Reading the interface between a minibinder and a flavin reductase

The target was a flavin reductase from Micromonospora, possibly a single domain of it: MADAVIHAPTRPTWLCRACGSPWPCLTRKRQLKVLFQCDAVRMRRHLVRYLADASADLGESSTRQLTERLLGWCDRPLPRPP

The starting binder was a helical miniprotein of 89 residues: MSAIERLEEILKRRPPEEVLERIARELRRLLRRRRLSRRERRLLRFAIAQVEGFIQLILEGFREEAEREFERFARKNPEAARAFEEALQ

Co-folded model of the target and the binder:
Amino acid sequence: MADAVIHAPTRPTWLCRACGSPWPCLTRKRQLKVLFQCDAVRMRRHLVRYLADASADLGESSTRQLTERLLGWCDRPLPRPP
Amino acid sequence: MSAIERLEEILKRRPPEEVLERIARELRRLLRRRRLSRRERRLLRFAIAQVEGFIQLILEGFREEAEREFERFARKNPEAARAFEEALQ
């Protein structure tokens, strides 16, 4: 059965459950841009809720790097699909 | 009970893939029953993607955010929102 697989984070690794890429994967980023109509402020407000859990799971080697991973893409265009 | 609260109750009992497919089919029926124009197809695809987003927000525990995003969606797309509400019965 071809599942409509949810692109959610797998804990504690924070890889995408559907595709295995670091979460948020490109597919999830596209979904979020649609859901929030490209409003970077709303997307960041949503995503910041994951930051504490992700920091705890992945260790605190760099809060800056994790913040960039989760939030930094919100105001930039996404790559076109291949 | 709001549309998002009803969707949340349904998701407790049915897989999200089944719920999305059922809502998408109903949206297609309610917005157009015949051949769709290019614009209507774009609106339908947009509406289905929004519903998928609401489902994901609910499953992640963000029902209140889903409510706010549904209100935005409904303000801009009243016919699609009505169809969504009807699909939830």

The site combined a hydrophobic patch, made of target Val34, Leu35 and Phe36, with polar surroundings that included Arg28, Arg42, His46, Arg49 and Tyr50, and a loop near the target's N-terminus. The binder's third helix lay across Val34 and Leu35, while its fourth offered Glu65 and Glu69 to target Arg49 and Arg42. All structures and binding effects here were model predictions, and experiments might show otherwise. Each design was made from the best one so far, called the parent.

The first replacement, Gln50Glu, altered a glutamine that rested on target Leu35 and hydrogen-bonded to the backbone of Val34 and Leu35. If it were made, the prediction went, binding would likely be poorer. No reliable pose emerged, and the parent stayed. Glutamate cannot donate hydrogen bonds as glutamine does, and its charge probably suited the hydrophobic patch badly.

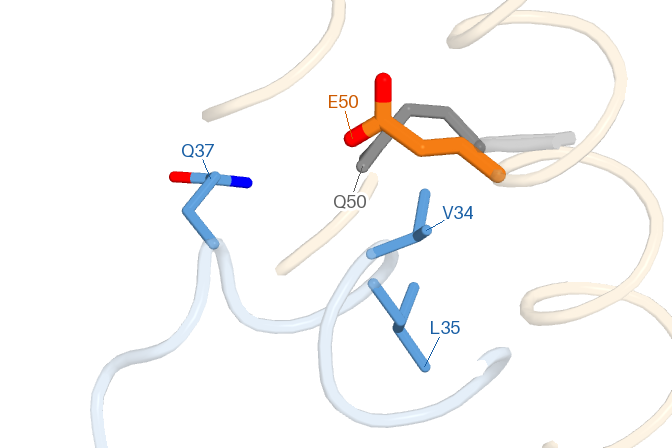
Gln50Glu beside target Val34, Leu35 and Gln37, with the old side chain gray, the new one orange and target residues blue. The close-ups each come from a single predicted structure, whose polar contacts are dashed; only those that persist from model to model count as bonds in the text.

Gly53Asp added a side chain where the binder had only grazed target Leu35. In the calculations, it appeared to compromise binding. The binder could not be placed with confidence, perhaps because its helix passed too close to the target to leave room for aspartate.

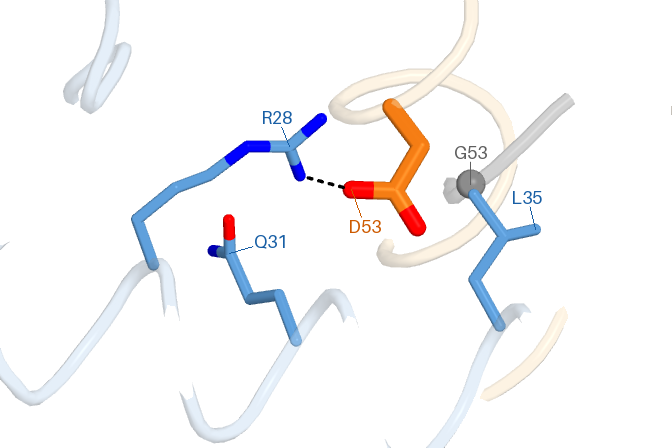
Gly53Asp with target Arg28, Gln31 and Leu35.

Phe46Asp + Ala49Ile + Glu52Gly reworked the third helix. Binder Phe46 had leaned on target Val34, while Ala49 and Glu52 had just brushed target Val34 and Gln31, respectively. Following these replacements, the binder was predicted to bind much more strongly, and it became the parent. Asp46 kept the Val34 contact, Ile49 reached target Asp3, Gln31 and Val34, and binder Leu20 met target Ala4, although binder Glu60 lost its salt bridge to target Arg28. Isoleucine may have filled a gap while glycine made room for the target's loop, but their contributions could not be separated.

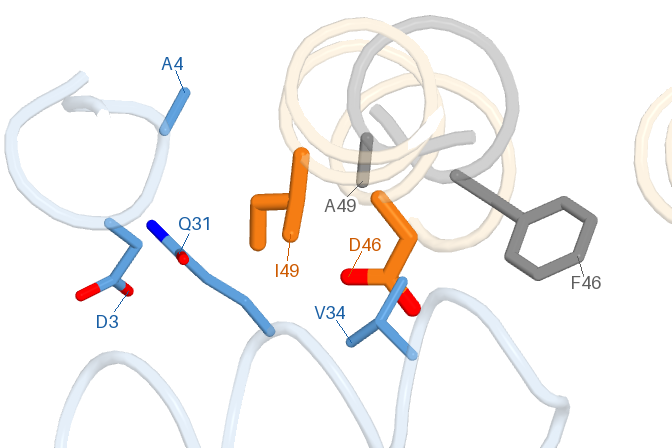
Ala49Ile and Phe46Asp with target Asp3, Ala4, Gln31 and Val34.

Arg28Phe + Leu57Met + Phe73Tyr changed binder residues that touched target Met1, Leu35 and, faintly, Gln37, respectively. The combination seemed to leave computed affinity far lower. Phe28 stayed on Met1 and Met57 extended to target Phe36 and His46, but Tyr73 held no lasting contact and binder Glu65 came off Phe36. Methionine may have crowded Glu65, though any of the three could have been responsible.

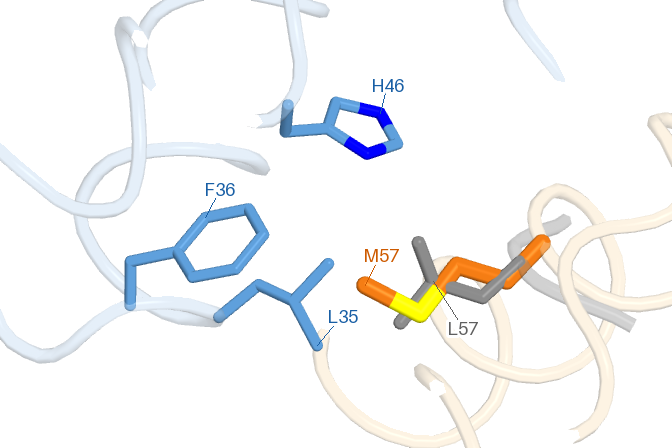
Leu57Met with target Leu35, Phe36 and His46.

Gln50Arg returned to the glutamine that lay on target Leu35 and bonded to its backbone. This variant was expected to leave the binder far less able to bind. Arginine bonded to the backbone of target Val34 and lay against Val34 and Gln37, giving up Leu35. Both charges had now fared poorly here, suggesting that the patch preferred an uncharged partner.

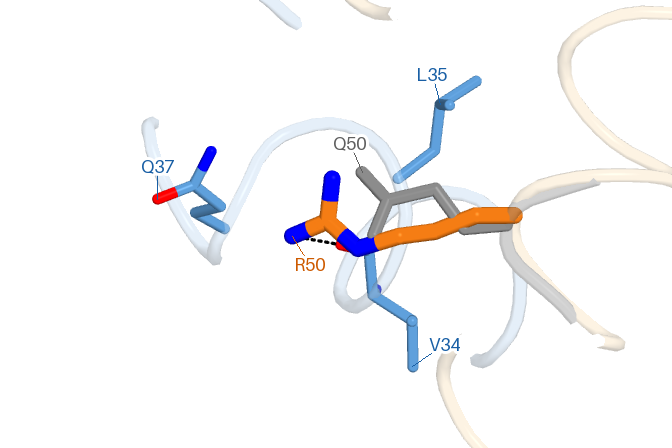
Gln50Arg with target Val34, Leu35 and Gln37.

Gln50Phe put an aromatic ring in place of that same partner of target Leu35. If it were made, modelled binding was likely to be far better, and this design became the parent. Phe50 kept the Leu35 contact without the hydrogen bond, and binder Gln56 gained target Ala8 while losing its bond to target Arg28. Covering leucine with a nonpolar ring was apparently worth more than the polar bonds surrendered.

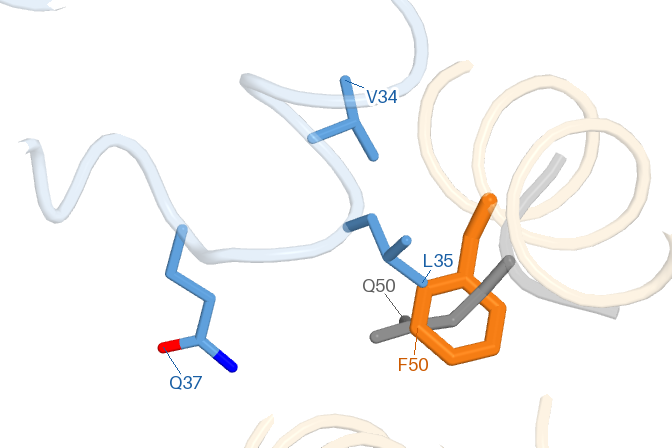
Gln50Phe with target Val34, Leu35 and Gln37.

Next came Gly53Glu + Glu60Phe + Lys76Gln. In the parent, the Gly53 backbone bonded to target Arg28, Glu60 bonded to target Tyr50, and Lys76 skimmed target Gln37. By the prediction, the trio appeared to compromise binding severely. Glu53 formed a salt bridge with target Arg28, and Phe60 met target Pro9, Arg11, Trp14 and Tyr50, but the binder shifted and its Phe54 left target Leu35. The new contacts probably came at the expense of the original fit.

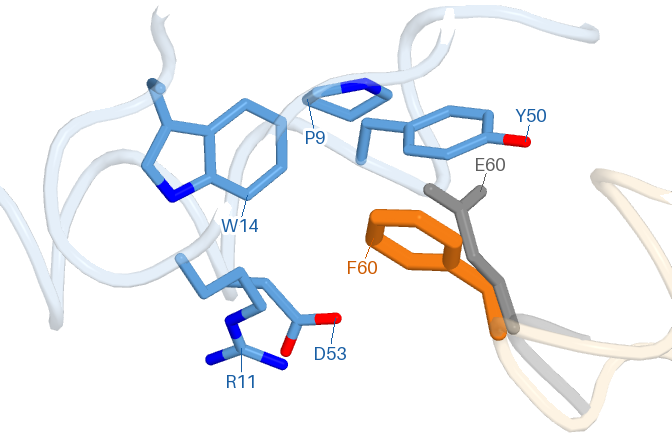
Glu60Phe with target Pro9, Arg11, Trp14 and Tyr50, the old binder laid onto the new pose.

Arg33Lys exchanged basic residues in a binder loop that had no persistent contact with the target. Following it, the binder was computed to bind more weakly. Lysine made no lasting contact either, so the interface offered no explanation.

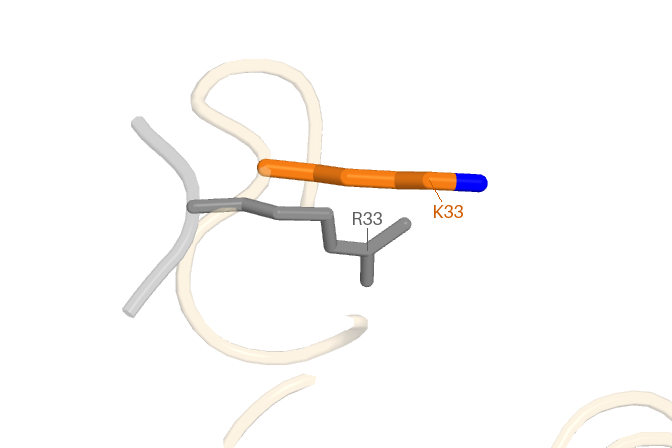
Arg33Lys, with no target residue near enough to draw.

Asp46Ile + Phe50Gln + Gln56Ile replaced a residue lightly touching target Val34, the ring on target Leu35, and a glutamine that bonded to the backbone of target His7 while lying against His7, Ala8 and Arg28. Together they seemed to leave predicted affinity far lower. No dependable pose was found. Undoing the phenylalanine was a likely cause, and isoleucine's inability to form a side-chain hydrogen bond at position 56 may have added to it.

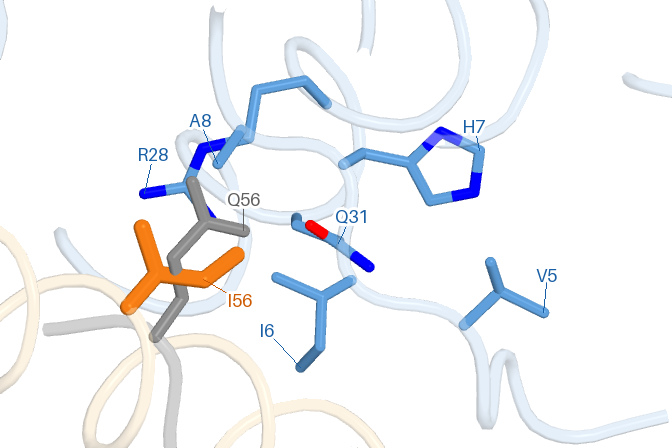
Gln56Ile with target Val5, Ile6, His7, Ala8, Arg28 and Gln31.

Glu21Arg reversed a charge on the binder's second helix, at a position with no stable target contact. On the computed evidence, the variant was thought far less able to bind. Arg21 reached target Ala4, and binder Glu17 and Glu60 gained contacts with target Ile6 and Tyr50. These gains did not explain the loss, though extra positive charge may have been unwelcome near an arginine-rich target.

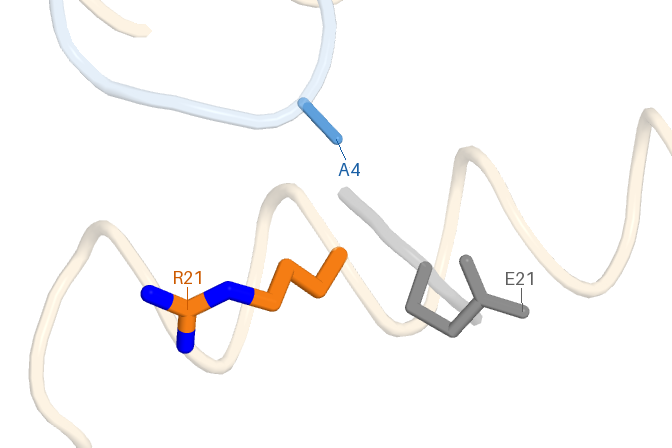
Glu21Arg with target Ala4.

Gly53Leu placed a hydrophobic side chain on the glycine whose backbone bonded to target Arg28. If it were made, binding was expected to be far poorer. The binder found no convincing placement. Since leucine and aspartate had both been unfavorable, lack of space was a likelier cause than charge alone.

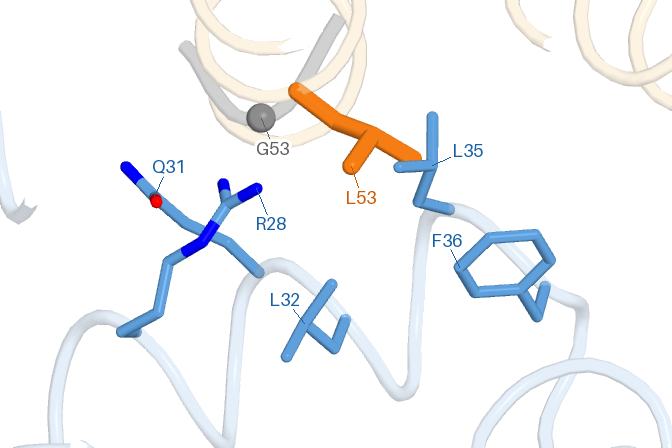
Gly53Leu laid onto the earlier design's pose, with target Arg28, Gln31, Leu32, Leu35 and Phe36.

Leu27Ile altered the branching of a second-helix residue that held no regular contact with the target. In the calculations, it appeared to boost binding, and it was carried into the new parent. Ile27 also stayed clear of the target, but binder Leu59 now met target Ile6. A small adjustment between the binder's helices may have been passed on to the interface.

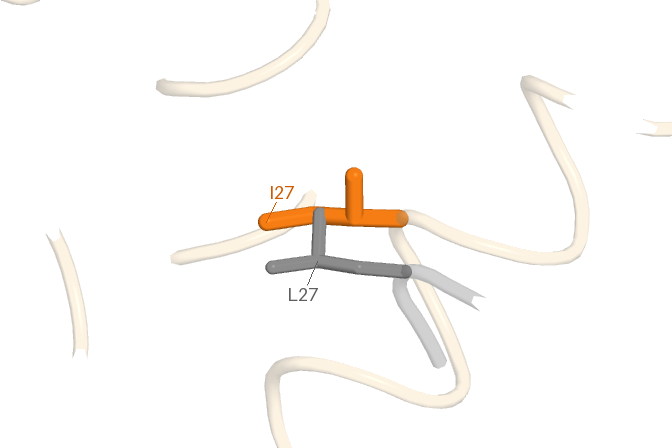
Leu27Ile, with no target residue near enough to draw.

Gly53Asp was then tried on this parent, where the glycine's backbone still bonded to target Arg28. Following the replacement, the binder was predicted to bind much more weakly. Again there was no trustworthy pose, consistent with a gap too narrow for a side chain.

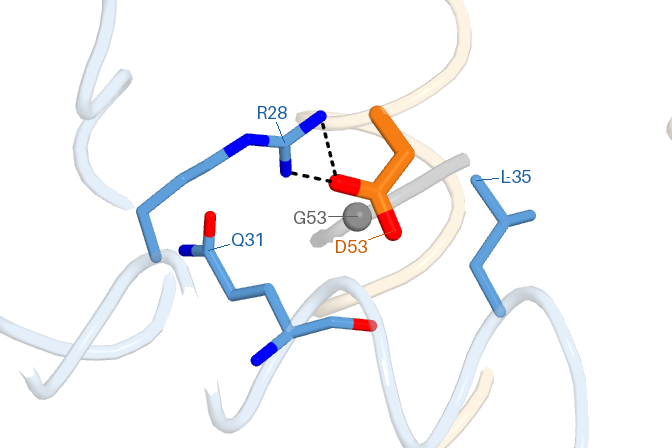
Gly53Asp with target Arg28, Gln31 and Leu35.

Phe50Glu swapped the ring on target Leu35 for a carboxylate. It seemed to leave modelled affinity far lower. Glu50 lay against target Val34 instead, the pose moved, and binder Pro16, Glu17 and Gly53 lost their links to target Ile6, Val5 and Arg28, respectively. The ring had probably helped to seat the whole binder.

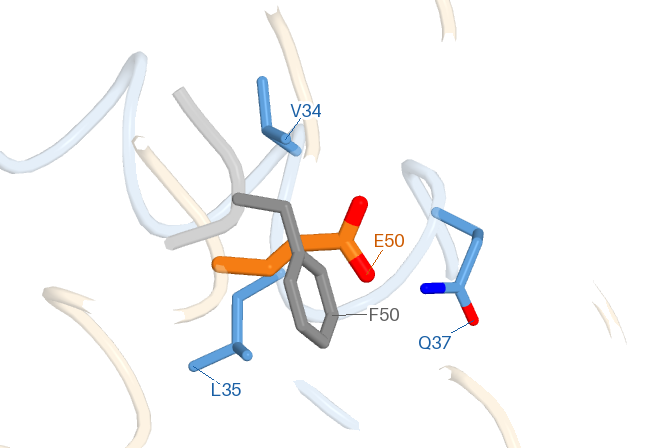
Phe50Glu with target Val34, Leu35 and Gln37.

Gln56Trp enlarged a residue that sat among target Ile6, His7 and Arg28 and bonded to the His7 backbone. The variant was expected to leave the binder far less able to bind. Its pose was too uncertain to read, but tryptophan was plausibly too bulky and unable to reproduce glutamine's hydrogen bond.

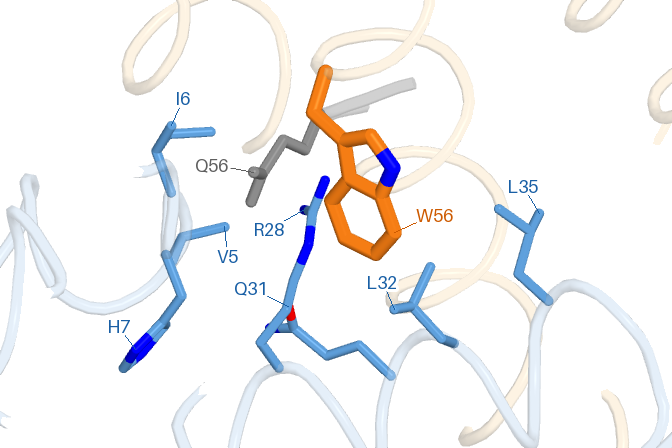
Gln56Trp with target residues including Ile6, His7, Arg28 and Gln31.

Ile49Leu + Gly52Thr + Phe62Met came next. Binder Ile49 had spanned target Arg30, Gln31 and Val34, Gly52 had grazed target Gln31, and Phe62 had rested on target His46 and Arg49. If all three were made, predicted binding was likely to be far poorer. Leu49 kept only Val34, Thr52 pressed on Gln31, and Met62 retained both partners, while binder Gly53 lost its bond to target Arg28. Reduced coverage at 49 or added bulk at 52 could have unsettled the helix, but neither was tested alone.

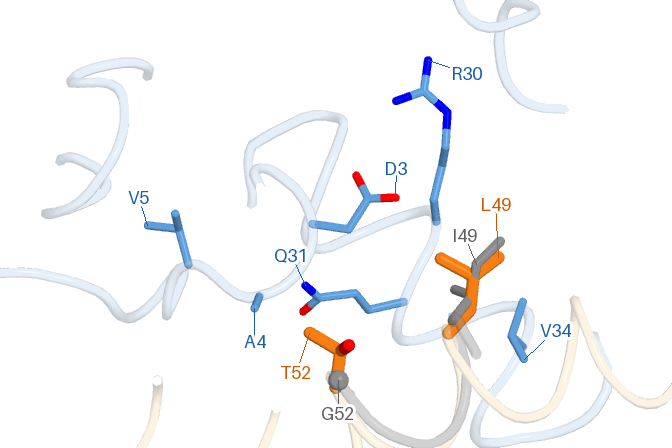
Ile49Leu and Gly52Thr with target residues including Arg30, Gln31 and Val34.

Leu20Gln + Phe50Tyr + Gly52Asn added polar groups at positions that touched target Val5, Leu35 and, marginally, Gln31, respectively. By the prediction, they appeared to compromise binding greatly. All three hydrogen-bonded to the target's backbone: Gln20 at Ala4, Tyr50 at Val34, and Asn52 at Ala4 and Val5. Binder Gly53, however, again lost its bond to target Arg28. Polar groups must shed water to pair up, and the new bonds may not have repaid that cost.

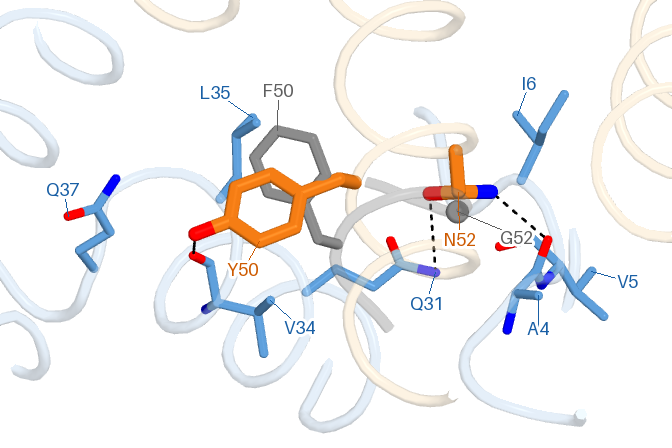
Gly52Asn and Phe50Tyr with target residues including Ala4, Val5, Gln31, Val34 and Leu35.

Arg72Asp reversed the charge of a binder arginine that lay against the similarly charged target Arg42 and bonded through its backbone to target Gln37. Following it, the binder was computed to bind much more weakly. Asp72 did form a salt bridge with Arg42 and a hydrogen bond with Gln37, but binder Glu69 no longer nestled against Arg42, nor binder Gln56 against target His7. The aspartate may have competed with Glu69 for an arginine that was already paired.

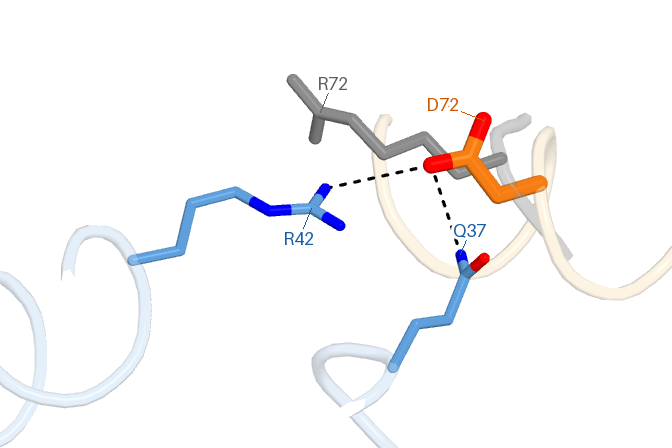
Arg72Asp with target Gln37 and Arg42.

The best design overall carried Leu27Ile + Phe46Asp + Ala49Ile + Gln50Phe + Glu52Gly. It had a confidently modelled interface and was predicted to bind far better than the starting binder.

Its sequence was: MSAIERLEEILKRRPPEEVLERIAREIRRLLRRRRLSRRERRLLRDAIIFVGGFIQLILEGFREEAEREFERFARKNPEAARAFEEALQ

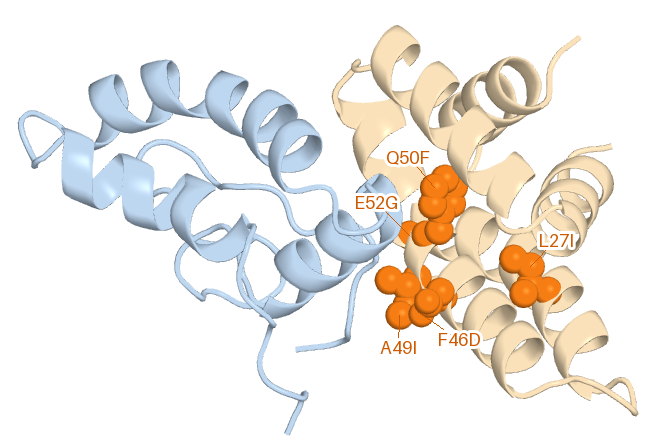
The whole final complex, with the target pale blue, the binder pale orange and side chains that differ from the start as orange spheres.

The predictions favored a binder that covered target Val34 and Leu35 with nonpolar side chains: Phe50 most clearly, flanked by Ile49, Phe54 and Leu57. They favored glycine at binder position 53, where the backbone approached target Arg28, and Gln56 for bonding to the target's His7 backbone. Binder Asp46, Ile49 and Gly52 were supported only in combination, and Ile27 seemed to help indirectly. Around this center, the best design laid Pro16, Glu17, Leu20 and Leu59 against the target's N-terminal loop, and kept Glu60, Phe62, Glu65, Glu69 and Arg72 facing the region of target Arg42, His46, Arg49 and Tyr50.

The predictions disfavored either charge at binder position 50, every side chain tried at 53, tryptophan at 56, lysine at 33, and charge reversal at 21 or 72. Added hydrogen bonds and salt bridges repeatedly accompanied weaker predicted binding when existing contacts were lost, so preserving the close fit around target Leu35 appeared to matter more than collecting new polar partners.